Designing a minibinder for a bacterial Rrf2 family protein

The target is an Rrf2 family protein from bacteria.

Target sequence: MQIGTKFSVSIHILLCVEFFKDKCKVTSDFLAESVKTNPVVIRKLMSALKNAGLIEITQGTGGIALKKKAAQISFLDIFNAVESIKDGKLFKIHDTPPNECPVAQKINFLLDGYFLDAQTTLEKKLNSFTLQSILNKIKDIQIS

Starting binder sequence: GDDDDDFNDSAESDEEMYRQLRALLREAEANPKYSRRTRAWIRRMARIFYRKGEAKRAARALQ

The predicted pose of the binder on its target:
């Protein structure tokens, strides 16, 4: 089981938007060439990021800008913007019709507690990473 | 349409992107913060958008 690439591509998009904001107009075609995917995928993610309040479209030539400072955009913000998690639960629990098995009678309640704890831990960790910190590392590497 | 339809995807937009990337390339050539690989990438991106604009104008002329 693997989370798809929407999350990583969205981080890539936001980094390009901020890195190039005063250098050139960032468009879906520009981003598609940087990511090496088709512009339809890029535009879909851009719509999700806009709807989540992370980017805005600038009047005129259609440039894209961050709507928040990069230091105020966590990886959790990006994850929630582009990953469709049903009912806000990362882990699904199977349906078990009522039966006499003592494990079957308790399994969903017990797993719900463990799965919520695991998800909360993951979310706290993602919330500790910002777009600014990875952007700073990219700028440092560019010198070398 | 949708707000994401505000992205201008015309030949004129590609040509503007080309001009901006050429300006960025001149900046990168004068600034040692930009690596050789980054300068090569900027040049390649500029070429891509130049060709995109040419293709769109050629398609327009055939209409």

All structures here are modeled, and every verdict on binding is a prediction from those models, not a measurement.

What happens when the starting binder receives E to Q at position 16, E to A at position 27 and Y to P at position 34? The variant ranks lower, so the start remains the working design. The binder's E16 has no stable partner, E27 grazes target K23, and Y34 grazes target K23 and Q142. The variant cannot be placed reliably on the target. Such faint contacts explain little, though proline may distort the loop.

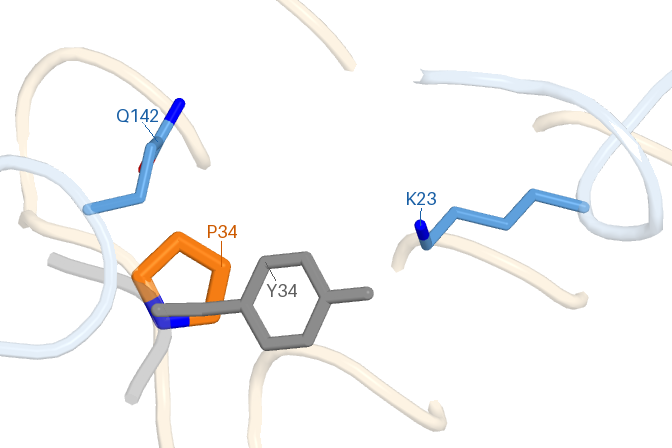
Y to P at binder position 34 near target K23 and Q142, with the old side chain gray, the new one orange and target residues blue. Throughout, dashed lines are the polar contacts of just the one model drawn; the text counts only contacts that most of the models share.

How does the binder fare with L to E at position 24, Y to H at position 34 and F to R at position 49? It scores below the working design and is set aside. Binder L24 rests against target F20 and K23, and F49 against target D29 and F30. With no dependable model of the new complex, one inference is that charged groups are poor partners for those aromatic rings.

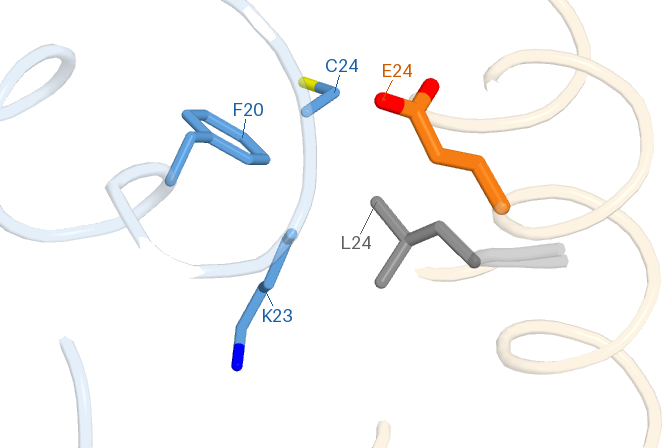
L to E at position 24, overlaid on the earlier pose, with target F20, K23 and C24.

What comes of D to Q at position 3, F to W at position 7 and Q to D at position 20? The variant ranks about level, and the working design stays. Binder position 3 still lacks a partner, while W7 lies against target T61. D20 keeps the contact with target C24 but loses the hydrogen bond Q20 makes to the backbone of target K25. Binder E16 gains a salt bridge with K25, so gains and losses may cancel.

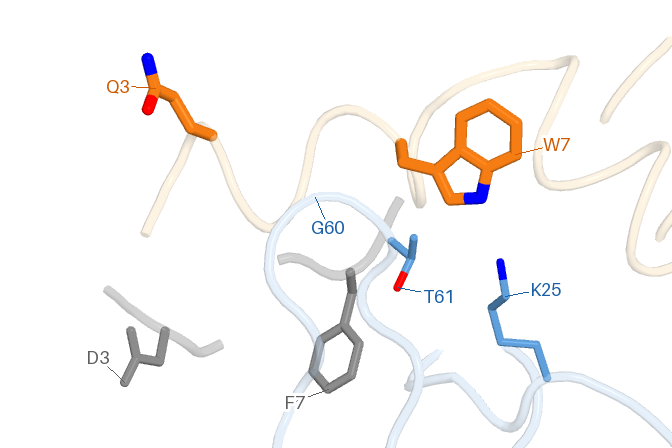
F to W at position 7 and D to Q at position 3, the old binder overlaid on the new pose, with target K25, G60 and T61.

Suppose the mutations are Y to M at position 34, F to N at position 49 and K to Y at position 56: what follows? They are computed to be unfavorable and are dropped. No trustworthy binding arrangement emerges. Binder Y34 and K56 make little or no contact, which leaves F49 the likeliest suspect: a small polar asparagine would cover target F30 less well.

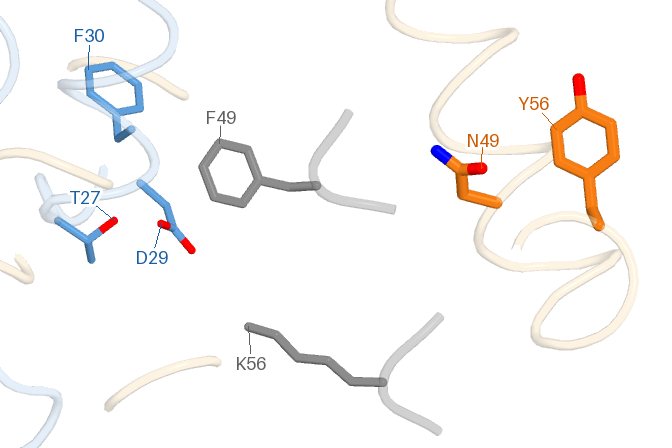
F to N at position 49 and K to Y at position 56, overlaid on the earlier pose, with target T27, D29 and F30.

What is the effect of S to Y at position 35, W to M at position 41 and I to Y at position 48? The set is predicted to weaken binding and is not kept. In the working design, W41 spans target F20, F30 and S34, I48 leans on target E33, and S35 brushes target Q142. The variant's position is uncertain, but a flexible methionine plausibly cannot replace tryptophan's broad ring.

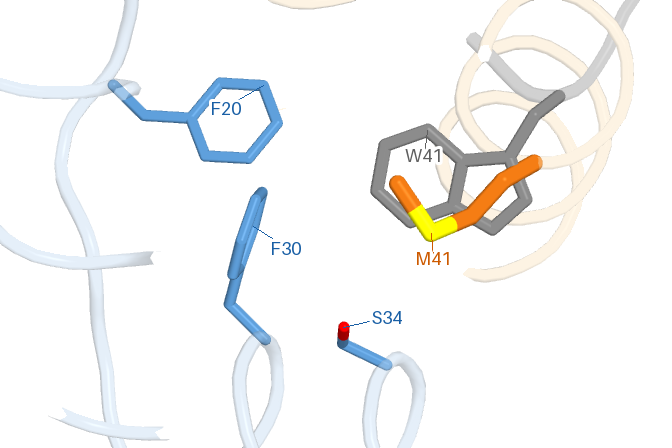
W to M at position 41, with target F20, F30 and S34.

Where do D to R at position 5 and F to Y at position 7 leave the binder? It scores above the start and becomes the working design. R5 lightly touches target R43 and I57, where D5 had no partner, and Y7 grazes target G60 instead of M46 and G62. The clearer change is next door: binder D6 now nestles against target S28, hydrogen bonding to its side chain and backbone. The benefit may therefore be indirect, through a repositioned first helix.

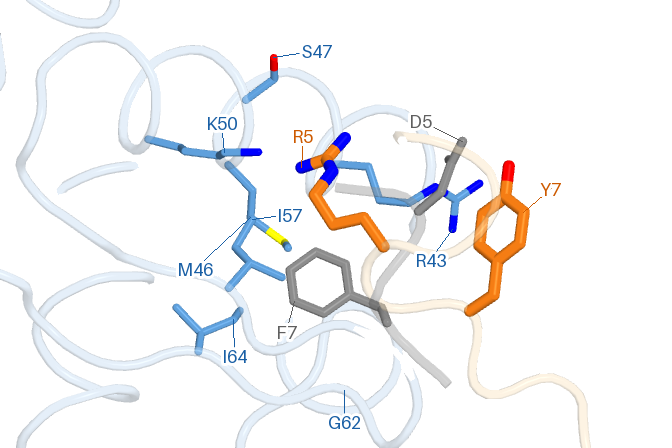
F to Y at position 7 and D to R at position 5, with target residues including R43, M46, I57 and G62.

How do R to K at position 5, N to F at position 8 and L to A at position 24 compare? This variant ranks far lower and is discarded, with no convincing model of the complex. Binder R5 and N8 touch the target only lightly, N8 at G60 and T61. Cutting L24 back to alanine would remove most of the side chain that meets target F20 and K23, a plausible cost.

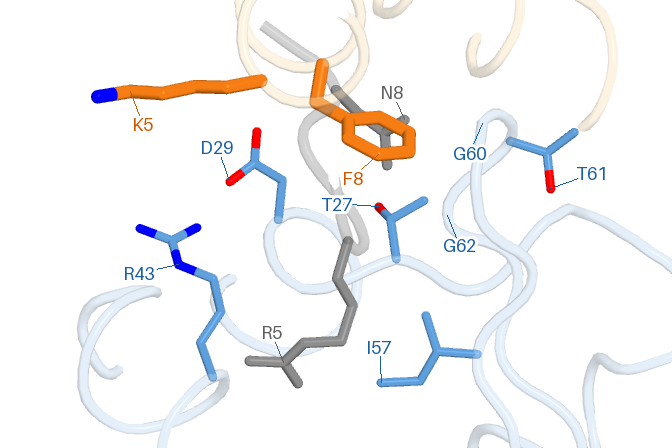
N to F at position 8 and R to K at position 5, with target residues including R43, I57, G60 and T61.

What about D to S at position 6, Y to F at position 34 and M to G at position 45? Together they are predicted to weaken binding greatly, and none is kept. The variant finds no clear placement, and each mutation threatens something. Binder D6 hydrogen bonds to target S28. Y34 now hydrogen bonds to target K23, and phenylalanine lacks its hydroxyl. M45 covers target F30 and E33, whereas glycine has no side chain and tends to loosen helices.

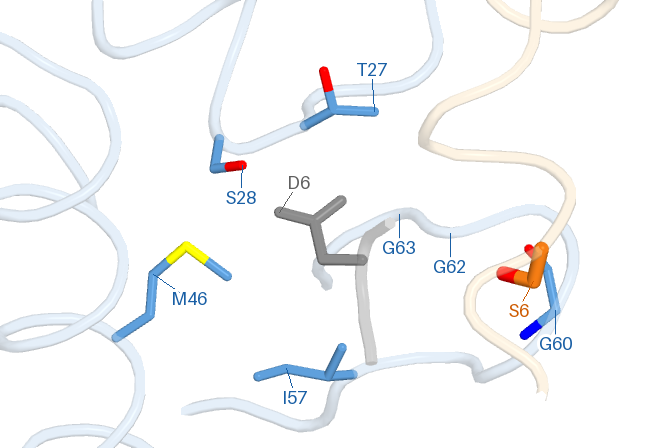
D to S at position 6, overlaid on the earlier pose, with target residues including T27, S28 and M46.

What results from L to V at position 21, I to L at position 48 and F to S at position 49? The variant scores far below the working design, which stands. Its place on the target is unresolved. The first two swaps are chemically mild, at residues that skim target C24 and F30 or lean on target E33. Serine at 49 removes a whole ring from target D29 and F30, probably the larger loss.

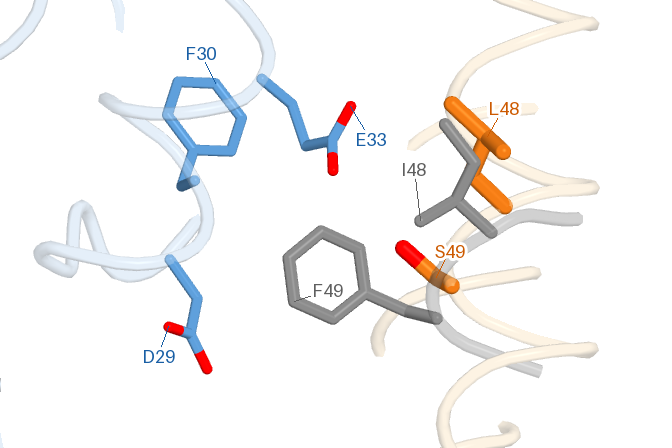
F to S at position 49 and I to L at position 48, overlaid on the earlier pose, with target D29, F30 and E33.

How does the design respond to L to M at position 24, E to D at position 27 and F to V at position 49? The combination is computed to be strongly unfavorable and is dropped. Each residue keeps its general character, yet no reliable complex appears. Binder E27 forms a salt bridge with target K23 that a shorter aspartate might not reach. Valine may likewise be too small to cover target F30, suggesting that hydrophobicity alone is not enough.

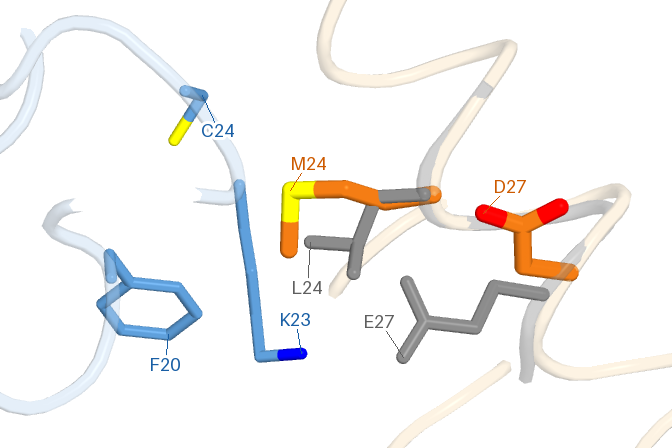
L to M at position 24 and E to D at position 27, overlaid on the earlier pose, with target F20, K23 and C24.

What do D to L at position 6, Q to L at position 20 and L to R at position 21 bring? They rank lower, leaving the working design unchanged. Leucine side chains cannot make the hydrogen bonds from binder D6 to target S28 or from Q20 to the backbone of target K25. Arginine also puts a charge near target C24 and F30. Without a credible model of the variant, these causes cannot be separated.

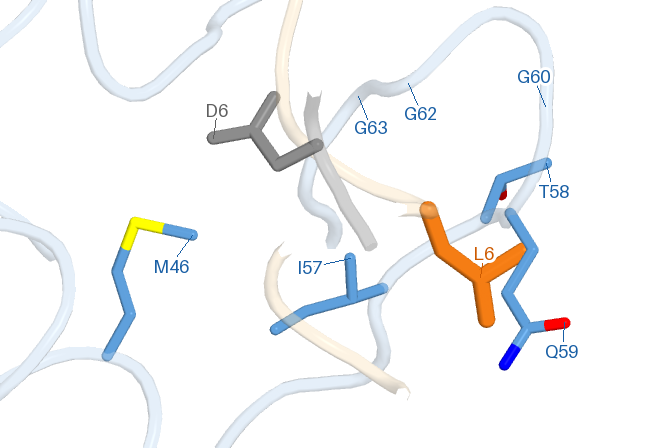
D to L at position 6, overlaid on the earlier pose, with target M46, I57 and the neighboring loop.

And R to W at position 5, T to L at position 38 and K to N at position 52? These are predicted to weaken binding and are not carried forward. The variant's placement is again uncertain. Binder R5 and T38 lie at the margins, T38 just reaching target Q142. K52, however, forms a salt bridge with target D29 that neutral asparagine cannot reproduce, which may account for the drop.

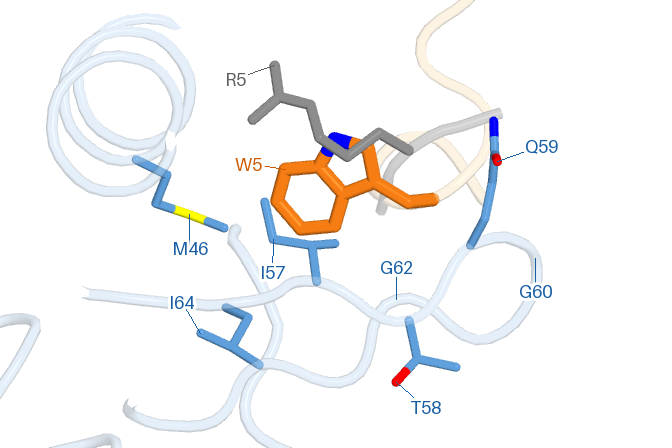
R to W at position 5, with target residues including M46, I57 and Q59.

What is the verdict on L to K at position 24, Y to F at position 34 and M to F at position 45? The variant ranks much lower and is set aside, with no dependable docking position. Lysine would put a positive charge beside target K23, just as the Y34 hydroxyl that bonds to K23 disappears. A rigid ring at 45 may also fit target F30 and E33 less well than methionine.

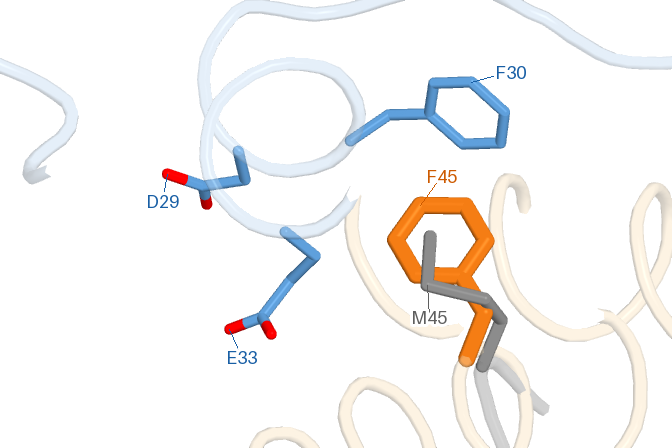
M to F at position 45, overlaid on the earlier pose, with target D29, F30 and E33.

How do M to I at position 17, L to W at position 24 and I to R at position 48 turn out? They are predicted to strengthen binding, and all enter the working design. The binder shifts, with I17 meeting target K25 and T27 where M17 met F30. W24 offers target F20 and K23 a larger surface, and R48 adds a salt bridge to target E33, despite the like charge of target K36 nearby.

Elsewhere, binder D4 pairs with target R43, Y7 settles against target I57, and S13 hydrogen bonds to target K25, while D6 lets go of target S28. No single mutation can claim the credit.

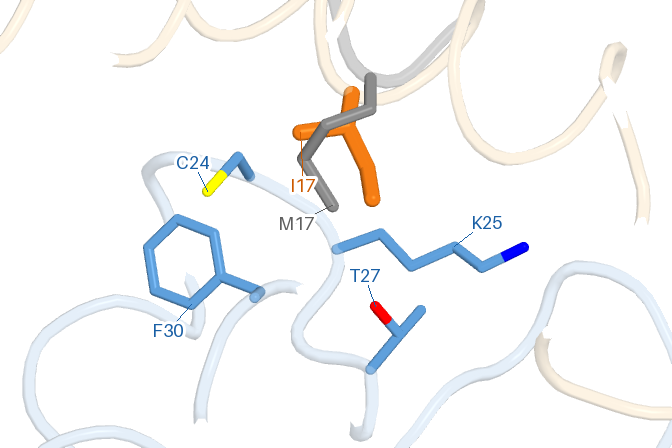
M to I at position 17, with target C24, K25, T27 and F30.

What follows from D to K at position 6, S to T at position 10 and A to R at position 30? The variant scores far above the working design and replaces it. The mutated residues explain little: K6 only brushes target I57 and Q59, and T10 and R30 have no lasting contact. Binder D9, however, now lies against target S28 and hydrogen bonds to T27 and the backbone of D29, while I17 leaves T27. Perhaps removing a charge from the binder's acidic opening stretch helps this loop settle.

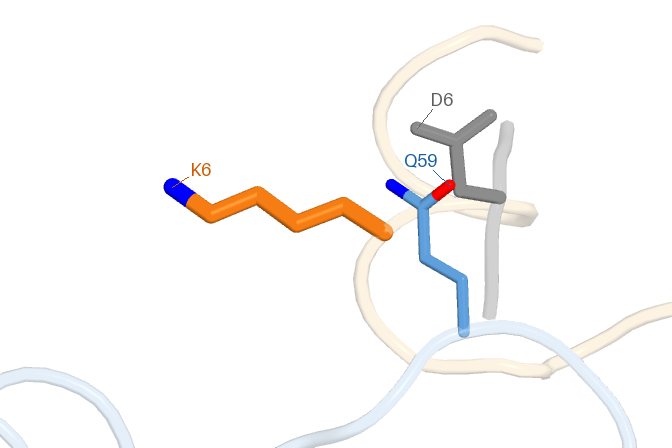
D to K at position 6, with target Q59.

What happens with R to H at position 5, Y to S at position 7 and R to N at position 48? The set is computed to be highly unfavorable and is dropped. H5 gains a hydrogen bond to the backbone of target R43, but S7 gives up tyrosine's packing against target R43, M46 and I57, and N48 loses the salt bridge to target E33. Binder D4 also parts from target R43, and N8 from target K25 and T58. These losses appear to outweigh the gain.

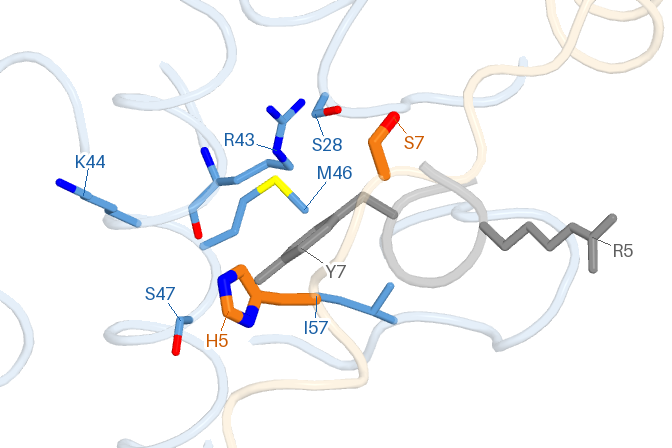
Y to S at position 7 and R to H at position 5, with target residues including S28, R43, M46 and I57.

Where does the binder land with K to T at position 6, Y to Q at position 7 and Q to M at position 20? It ranks far lower, so the working design holds. In a shifted complex, T6 has no partner and Q7 trades the R43, M46 and I57 patch for a hydrogen bond to the backbone of target G62. M20 lies against target C24 and K25 without glutamine's hydrogen bond. Binder D4 gains bonds to target S28, but N8 loses target K25, T58 and Q59. Again the ring at position 7 seems hard to replace.

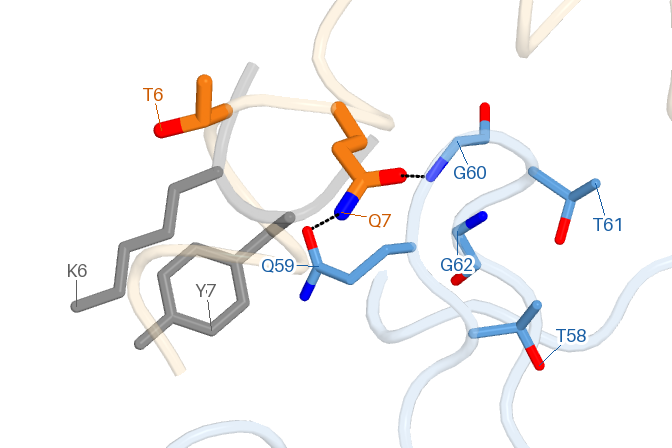
Y to Q at position 7 and K to T at position 6, the old binder overlaid on the new pose, with target T58 through G62.

What do D to E at position 3, N to S at position 8 and I to V at position 17 do? They score below the working design and are not kept. E3 reaches target S47, and V17 still meets target K25. But N8 hydrogen bonds to the backbone of target T58 and G60, whereas the shorter S8 merely grazes target R43. Binder D9 also loses its salt bridge to R43, so a loosened loop is the likely cause.

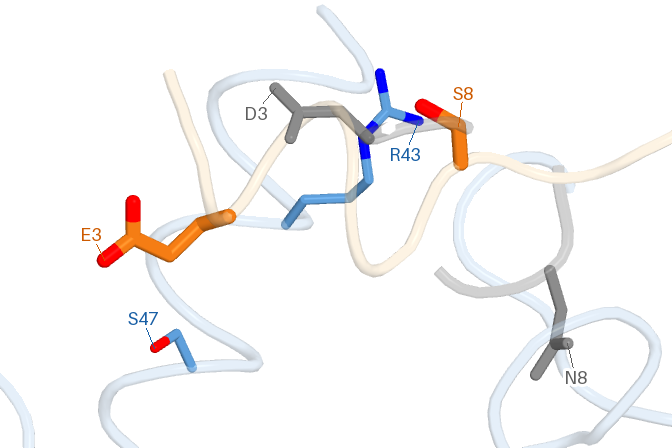
N to S at position 8 and D to E at position 3, the old binder overlaid on the new pose, with target R43 and S47.

The best design overall comes from round 15. It carries R5, K6, Y7, T10, I17, W24, R30 and R48, ranks far higher than the start and has a confidently predicted interface.

Its sequence is: GDDDRKYNDTAESDEEIYRQLRAWLREAERNPKYSRRTRAWIRRMARRFYRKGEAKRAARALQ

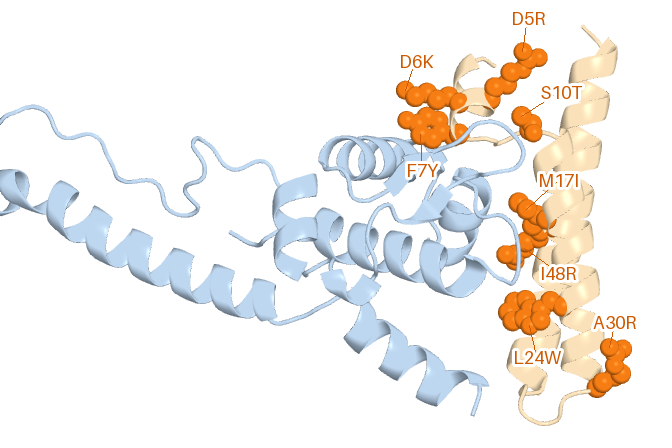
The final complex, with the target pale blue, the binder pale orange and side chains that differ from the start as orange spheres.

Since mutations were always combined, what this target wants from each position is an inference. The predictions favor large, mostly nonpolar side chains over target F20 and F30: binder W24 and W41 against F20, and M45 and F49 against F30. They also favor an aromatic residue at binder position 7, where tyrosine covers target R43, M46 and I57.

Around these, the favored design supplies polar partners. Binder N8 bonds to the backbone of target T58 and G60, D9 to target T27 through D29, and S13 and Q20 to target K25, though Q20 can be lost in a level result. Acidic D4 and D9 face target R43, and E16 faces K25. Basic R48 and K52 face target E33, and K56 faces D29.

The models argue against shrinking positions 7, 8, 41, 45 or 49, putting charges at 24 or 49, and neutralizing the basic residues that face target D29 and E33.